Editing a nanobody against a bacterial DUF7660 protein

The target was a bacterial DUF7660 domain-containing protein: MSTADPRAIRSREDLAQFVRSLAKDLKQQPEAWENADLGSFLDAMSAWIEDMDGYYVNRGEVVPPQPEWRTLAEILTAARVYE

The starting nanobody, numbered sequentially along its chain, was: QVQLVETGGGLVQAGGSLRLSCVASGGTSDIIKMGWFRQAPGKERDFVAGIAIYGDRTYYQDSVKGRFTISRDNAKNTVYLQMNSLKPEDTAVYYCKAYLLVLPSEGGESYVWGRGTLVTVSS

A model of the two together, with the target as the first chain:
Amino acid sequence: MSTADPRAIRSREDLAQFVRSLAKDLKQQPEAWENADLGSFLDAMSAWIEDMDGYYVNRGEVVPPQPEWRTLAEILTAARVYE
Amino acid sequence: QVQLVETGGGLVQAGGSLRLSCVASGGTSDIIKMGWFRQAPGKERDFVAGIAIYGDRTYYQDSVKGRFTISRDNAKNTVYLQMNSLKPEDTAVYYCKAYLLVLPSEGGESYVWGRGTLVTVSS
């Protein structure tokens, strides 16, 4: 299963697998994560959640009025690197 | 796919100023953060400054705070580093880095480096 693009996550089952893939990636390539510890990851997650509307607007997309499975995957992906 | 090109490096006397530019091309809508790093001879590549693309967040290494300013022009896909009050210890190759909102399939990296631009600060 390809989980490289969080924009392709459409179901809770896809998201569960995506999160497992993130955990594996952290173990295998921790140096690729700017935020490899829980504290910095949560800080970055919070920062992205505050800023993310601009990402959707820039892509010509509707800002999600409610989080979707894709939205959760995008948040987790950004939290790896955002701060 | 994303490519970064740095310009603006050169030779400058201590106390002087330079402005570096980093122009992004390719899949630039995937970029969520950009930053500047530098590598002095014999040293590892170190963080200098970073900027969020969609928020008002900027980040600086302590040694450059108050002297360097990072900014962006999203219409030009360009990030700038204004370097004032330059010191000989600022001498390094400066690299632009972009962070992407993707996880590459089967490994790889979620970021791209530029080729670098040399800054030399003489006494």

The site spanned target helices carrying W48, D51, Y55, R59 and V81, plus loop residues such as A4, E34, Y82 and E83. All structures and binding outcomes here were computed, not measured. Each mutant was compared with the working design, the best one so far.

Swapped into the starting design, Y99R in CDR3 sharply impaired predicted binding. Tyrosine had hydrogen-bonded to target E34 and rested against both it and V81. Arginine made a salt bridge but stopped packing against E34, suggesting that charge could not replace the ring.

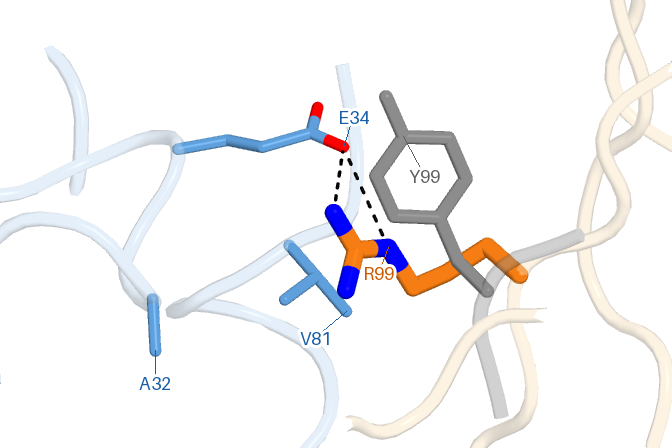
Y99R near target E34 and V81, with the old side chain gray, the new one orange and target residues blue. The close-ups each come from a single predicted structure, whose polar contacts are dashed; some don't hold up in repeat predictions, and the text doesn't count them.

For R57Y/Y99H/G108V, the prediction was unfavorable. In CDR2, tyrosine traded arginine's salt bridges to target E50, D51 and E83 for packing. Histidine kept the old contacts at 99, and valine found no steady partner. The lost bridges were a plausible cause, though the edits came together.

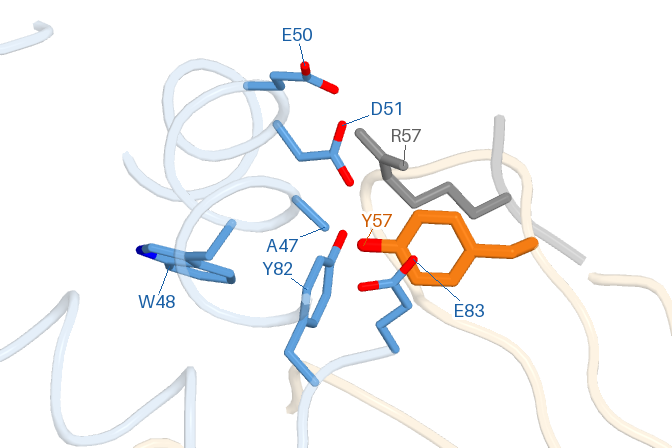
R57Y near target E50, D51 and E83.

Basically, G107D pushed predicted binding upward, and it joined the working design. This CDR3 glycine had only grazed target Q29, and aspartate made no lasting contact, so the gain had no direct explanation. Elsewhere, binder S29 settled against target R59, and binder P104 against target D25.

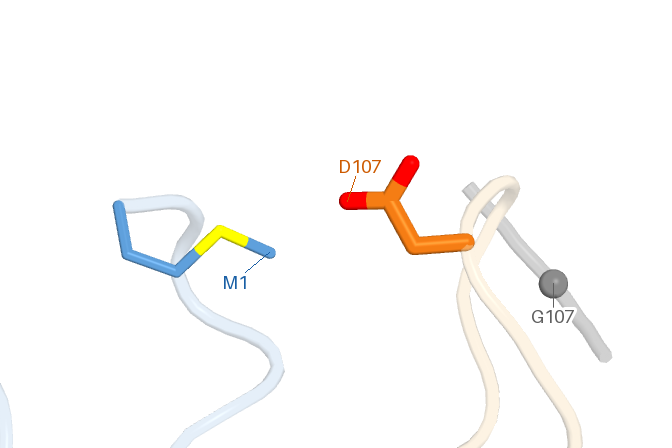
G107D near target M1, with the old binder laid onto the new pose.

Y99K greatly weakened modelled binding. Lysine formed a salt bridge with target E34 and a hydrogen bond to the V81 backbone, but the pose shifted and binder S29 let go of target R59. Like arginine, it seemed a poor substitute for a rigid ring.

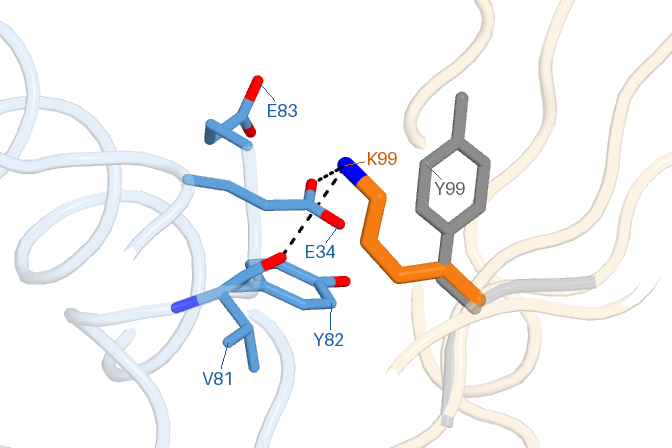
Y99K near target E34 and V81, with the old binder laid onto the new pose.

The computed verdict on G55Y in CDR2 was strongly unfavorable. Glycine had sat lightly beside target D51 and Y82. Tyrosine pressed against D51, while neighboring binder Y54 lost target W48, hinting that the added bulk displaced the loop.

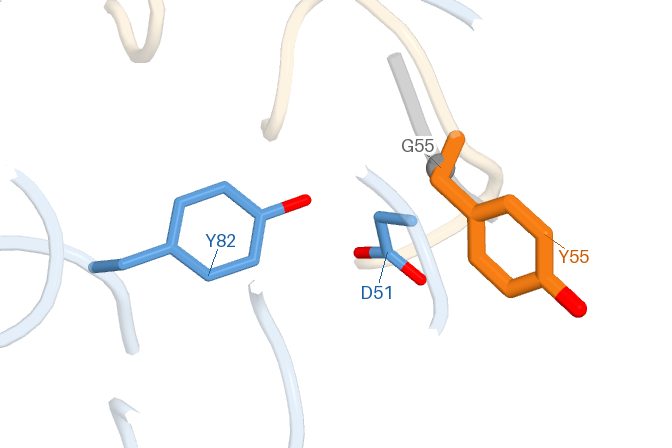
G55Y near target D51 and Y82.

R57L pushed predicted binding downward. Arginine had paired with target E50, D51 and E83, whereas leucine merely brushed A47 and E83. This single edit supported the idea that the acidic patch preferred a positive partner.

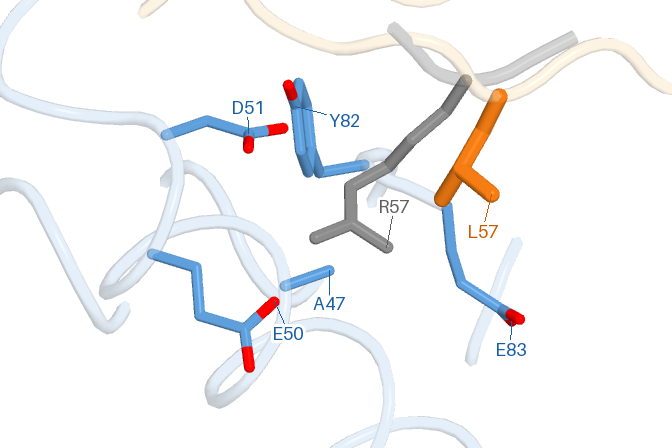
R57L near target A47, E50, D51 and E83.

In CDR3, S105E impaired modelled binding. Serine had skimmed target M1 and A4, and glutamate leaned on target S2. The contacts did not explain the decline.

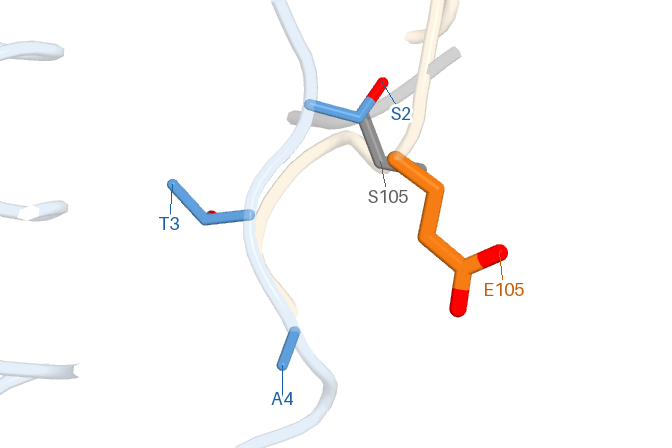
S105E near target S2, T3 and A4.

For Y54Q/G55R/L103E, the prediction was very unfavorable. Glutamine kept much of tyrosine's packing but lost target N58, and arginine bridged to target D51. In CDR3, leucine had bonded backbone to backbone with target A4 and nestled against F18, S21, L22 and R80. Glutamate held none of this, probably being too polar, although any of the edits could have contributed.

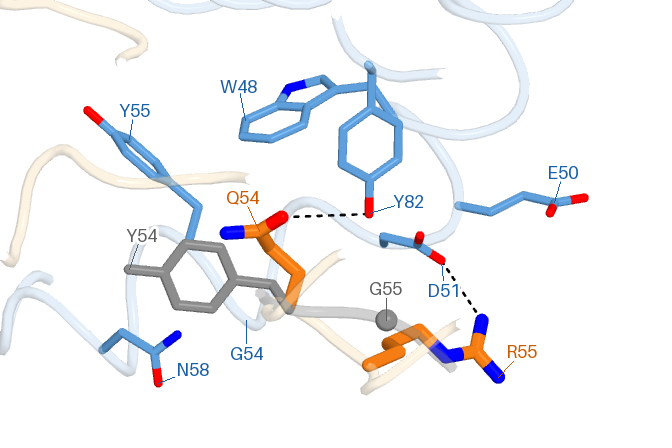
Y54Q and G55R near target W48, D51, N58 and Y82.

G55L drove predicted binding far downward. Leucine packed against target D51, but binder R57 lost its salt bridge to target E83. Every replacement tried here added a contact yet fared badly, suggesting that the turn needed glycine's small size or backbone freedom.

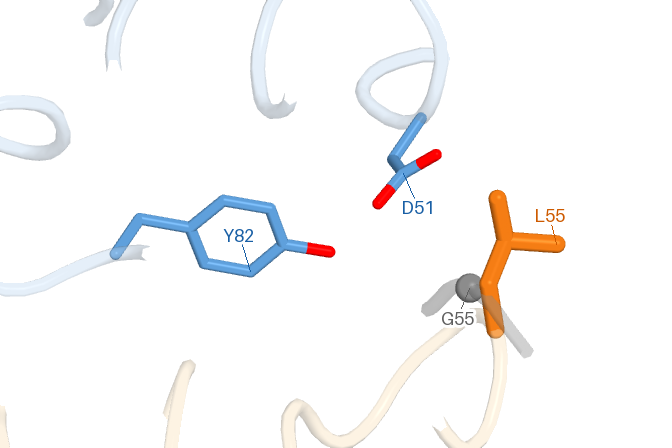
G55L near target D51 and Y82.

D30I/Y54R/D107E severely impaired modelled binding. It removed CDR1's salt bridges to target R7 and R59, along with the ring lying against target W48 and Y55. The mutant could not be placed reliably, so its new contacts and each edit's share remained unknown.

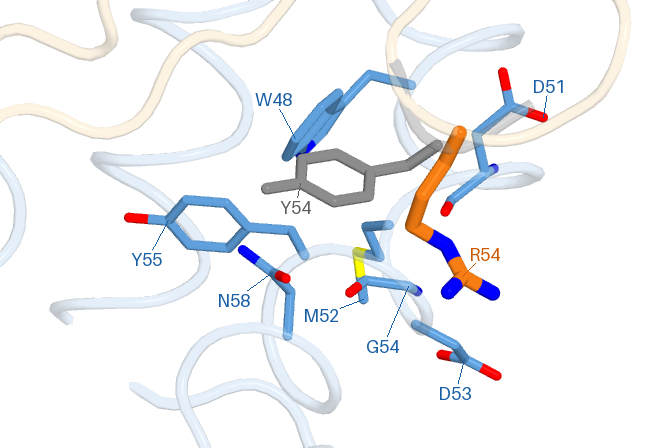
Y54R near target W48, Y55 and N58, with the mutant laid onto the earlier design's pose.

The computed call on L103Y was unfavorable. Tyrosine touched target T3, giving up leucine's backbone bond to target A4 and its seat against F18 and L22. The larger ring apparently did not fit that hydrophobic spot.

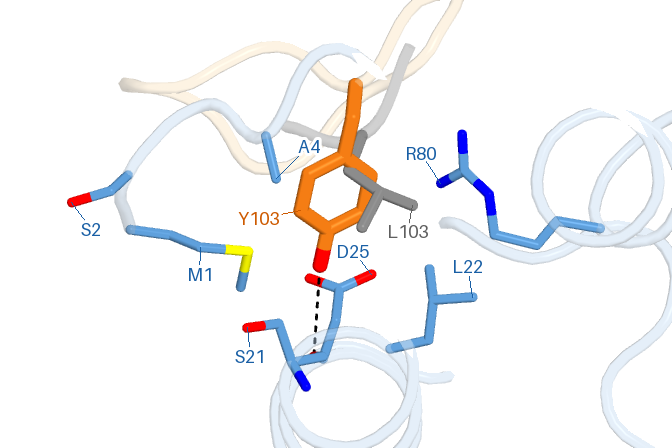
L103Y near target A4, L22 and R80.

A52P/I53L/P104A pushed predicted binding upward, and all three edits entered the working design. In CDR2, proline kept alanine's contact with target Y82, which leucine now grazed. In CDR3, alanine met target Q29 where proline had met D25. Binder Y54 gained packing against target D51 and a backbone hydrogen bond to Y82. The loops may have settled better, but no edit could be singled out.

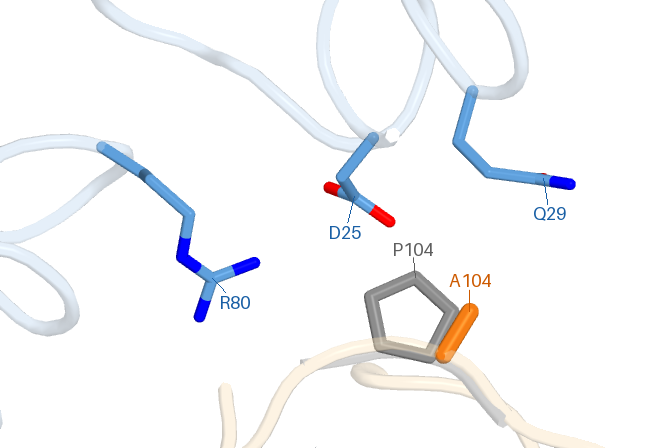
P104A near target D25, Q29 and R80.

Swapped in together, D30S/S110Y/Y111R greatly reduced predicted binding. Serine at 30 could not keep the salt bridges to target R7 and R59, and tyrosine at 110 dropped a hydrogen bond to target R80. Both new CDR3 residues rested on target A32, as binder Y111 had, which seemed little compensation for the lost polar links.

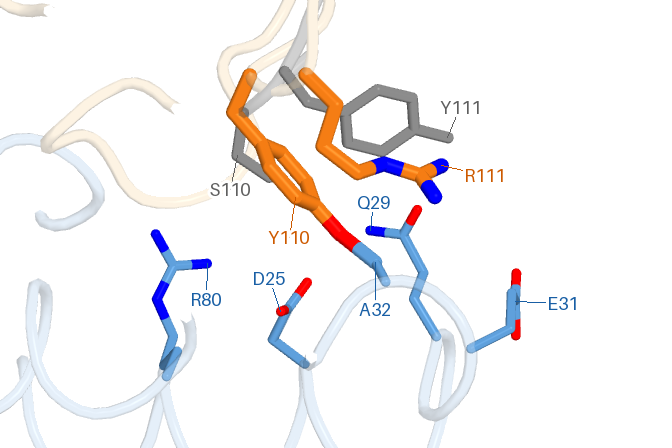
S110Y and Y111R near target A32 and R80.

For P52L, the prediction was about neutral, and proline stayed. Leucine kept target Y82 and reached E83, but binder K33 came off target Y82 and binder Y54 off target D51. Gains and losses appeared to cancel.

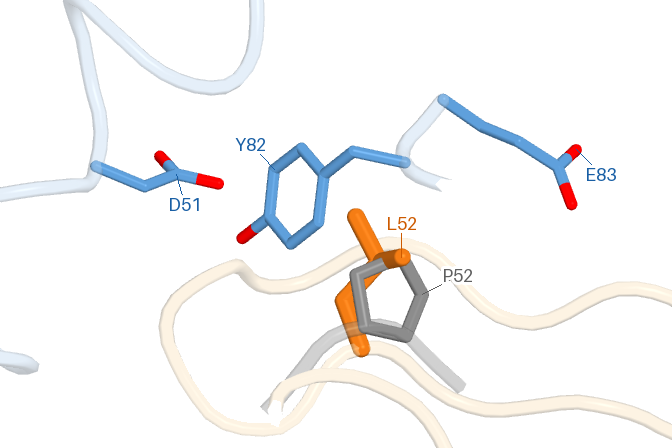
P52L near target D51, Y82 and E83.

L101Y in CDR3 sent modelled binding steeply downward. Tyrosine kept leucine's contacts with target W48, Y55, E74, T77 and A78, adding P6 and a hydrogen bond to the E74 backbone. However, binder D30, Y54 and L100 lost polar links to target R7, Y82 and R80, respectively. Fitting the ring may have pried these loose.

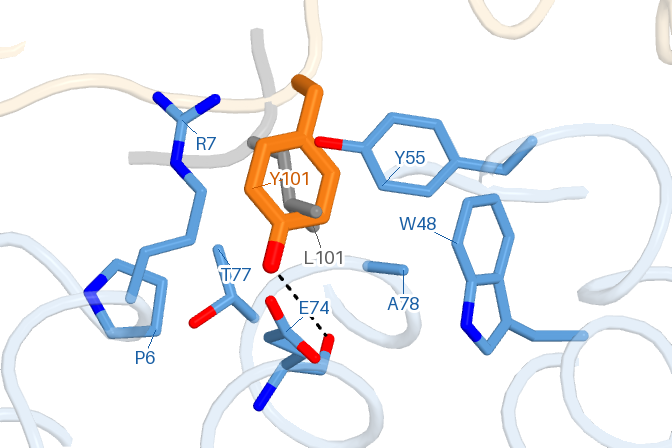
L101Y near target P6, W48, Y55 and E74.

Y59R/V102G/L103E impaired predicted binding. In CDR2, arginine lost tyrosine's hydrogen bond and packing with target E83. Glycine gave up valine's contact with target D5 and backbone bond to R80. Glutamate abandoned leucine's hydrophobic seat and lay near the like-charged target D5. Any of these could have mattered.

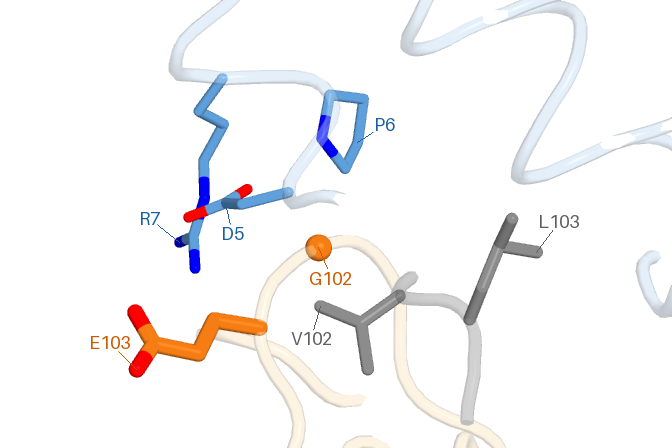
L103E and V102G near target D5, P6 and R7, with the old binder laid onto the new pose.

The computed verdict on I32W/L101H/A104E was strongly unfavorable. In CDR1, tryptophan kept target V81 and Y82 but lost isoleucine's hold on W48, Y55 and A78. Histidine retained none of leucine's steady contacts, and glutamate left target Q29. Together, the edits probably stripped the interface's hydrophobic center.

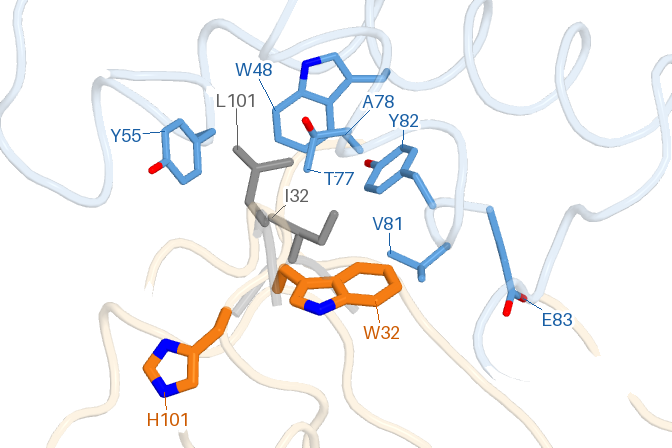
I32W and L101H near target W48, Y55, A78 and Y82.

The best design carried A52P/I53L/P104A/G107D. It had a confidently modelled interface and far better predicted binding than the start: QVQLVETGGGLVQAGGSLRLSCVASGGTSDIIKMGWFRQAPGKERDFVAGIPLYGDRTYYQDSVKGRFTISRDNAKNTVYLQMNSLKPEDTAVYYCKAYLLVLASEDGESYVWGRGTLVTVSS

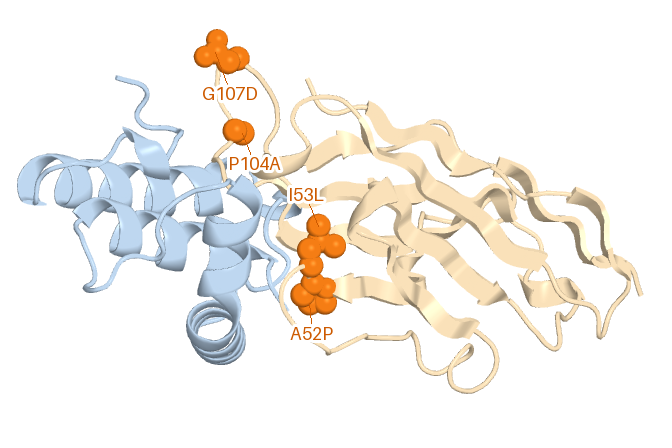
The final complex, with the target pale blue, the binder pale orange and side chains that differ from the start as orange spheres.

The predictions favored medium-sized hydrophobic side chains at the center: binder I32 and L101 against target W48, Y55 and A78, and binder L103 against target F18 and L22. They also favored keeping binder Y99 beside target E34 and V81, glycine at binder 55, and an arginine at binder 57 facing the target's acidic patch, where the final design bridged only to E83. Binder D30, paired with target R7 and R59, and binder Y54, lying over target W48 and Y55, looked worth preserving, though both were changed only in combinations.

The changes to avoid, by these predictions, were larger rings or polar groups at binder 101 and 103, positive charge at 99, and bulk at 55. The computed gains came from edits beside the main anchors that left those side chains in place.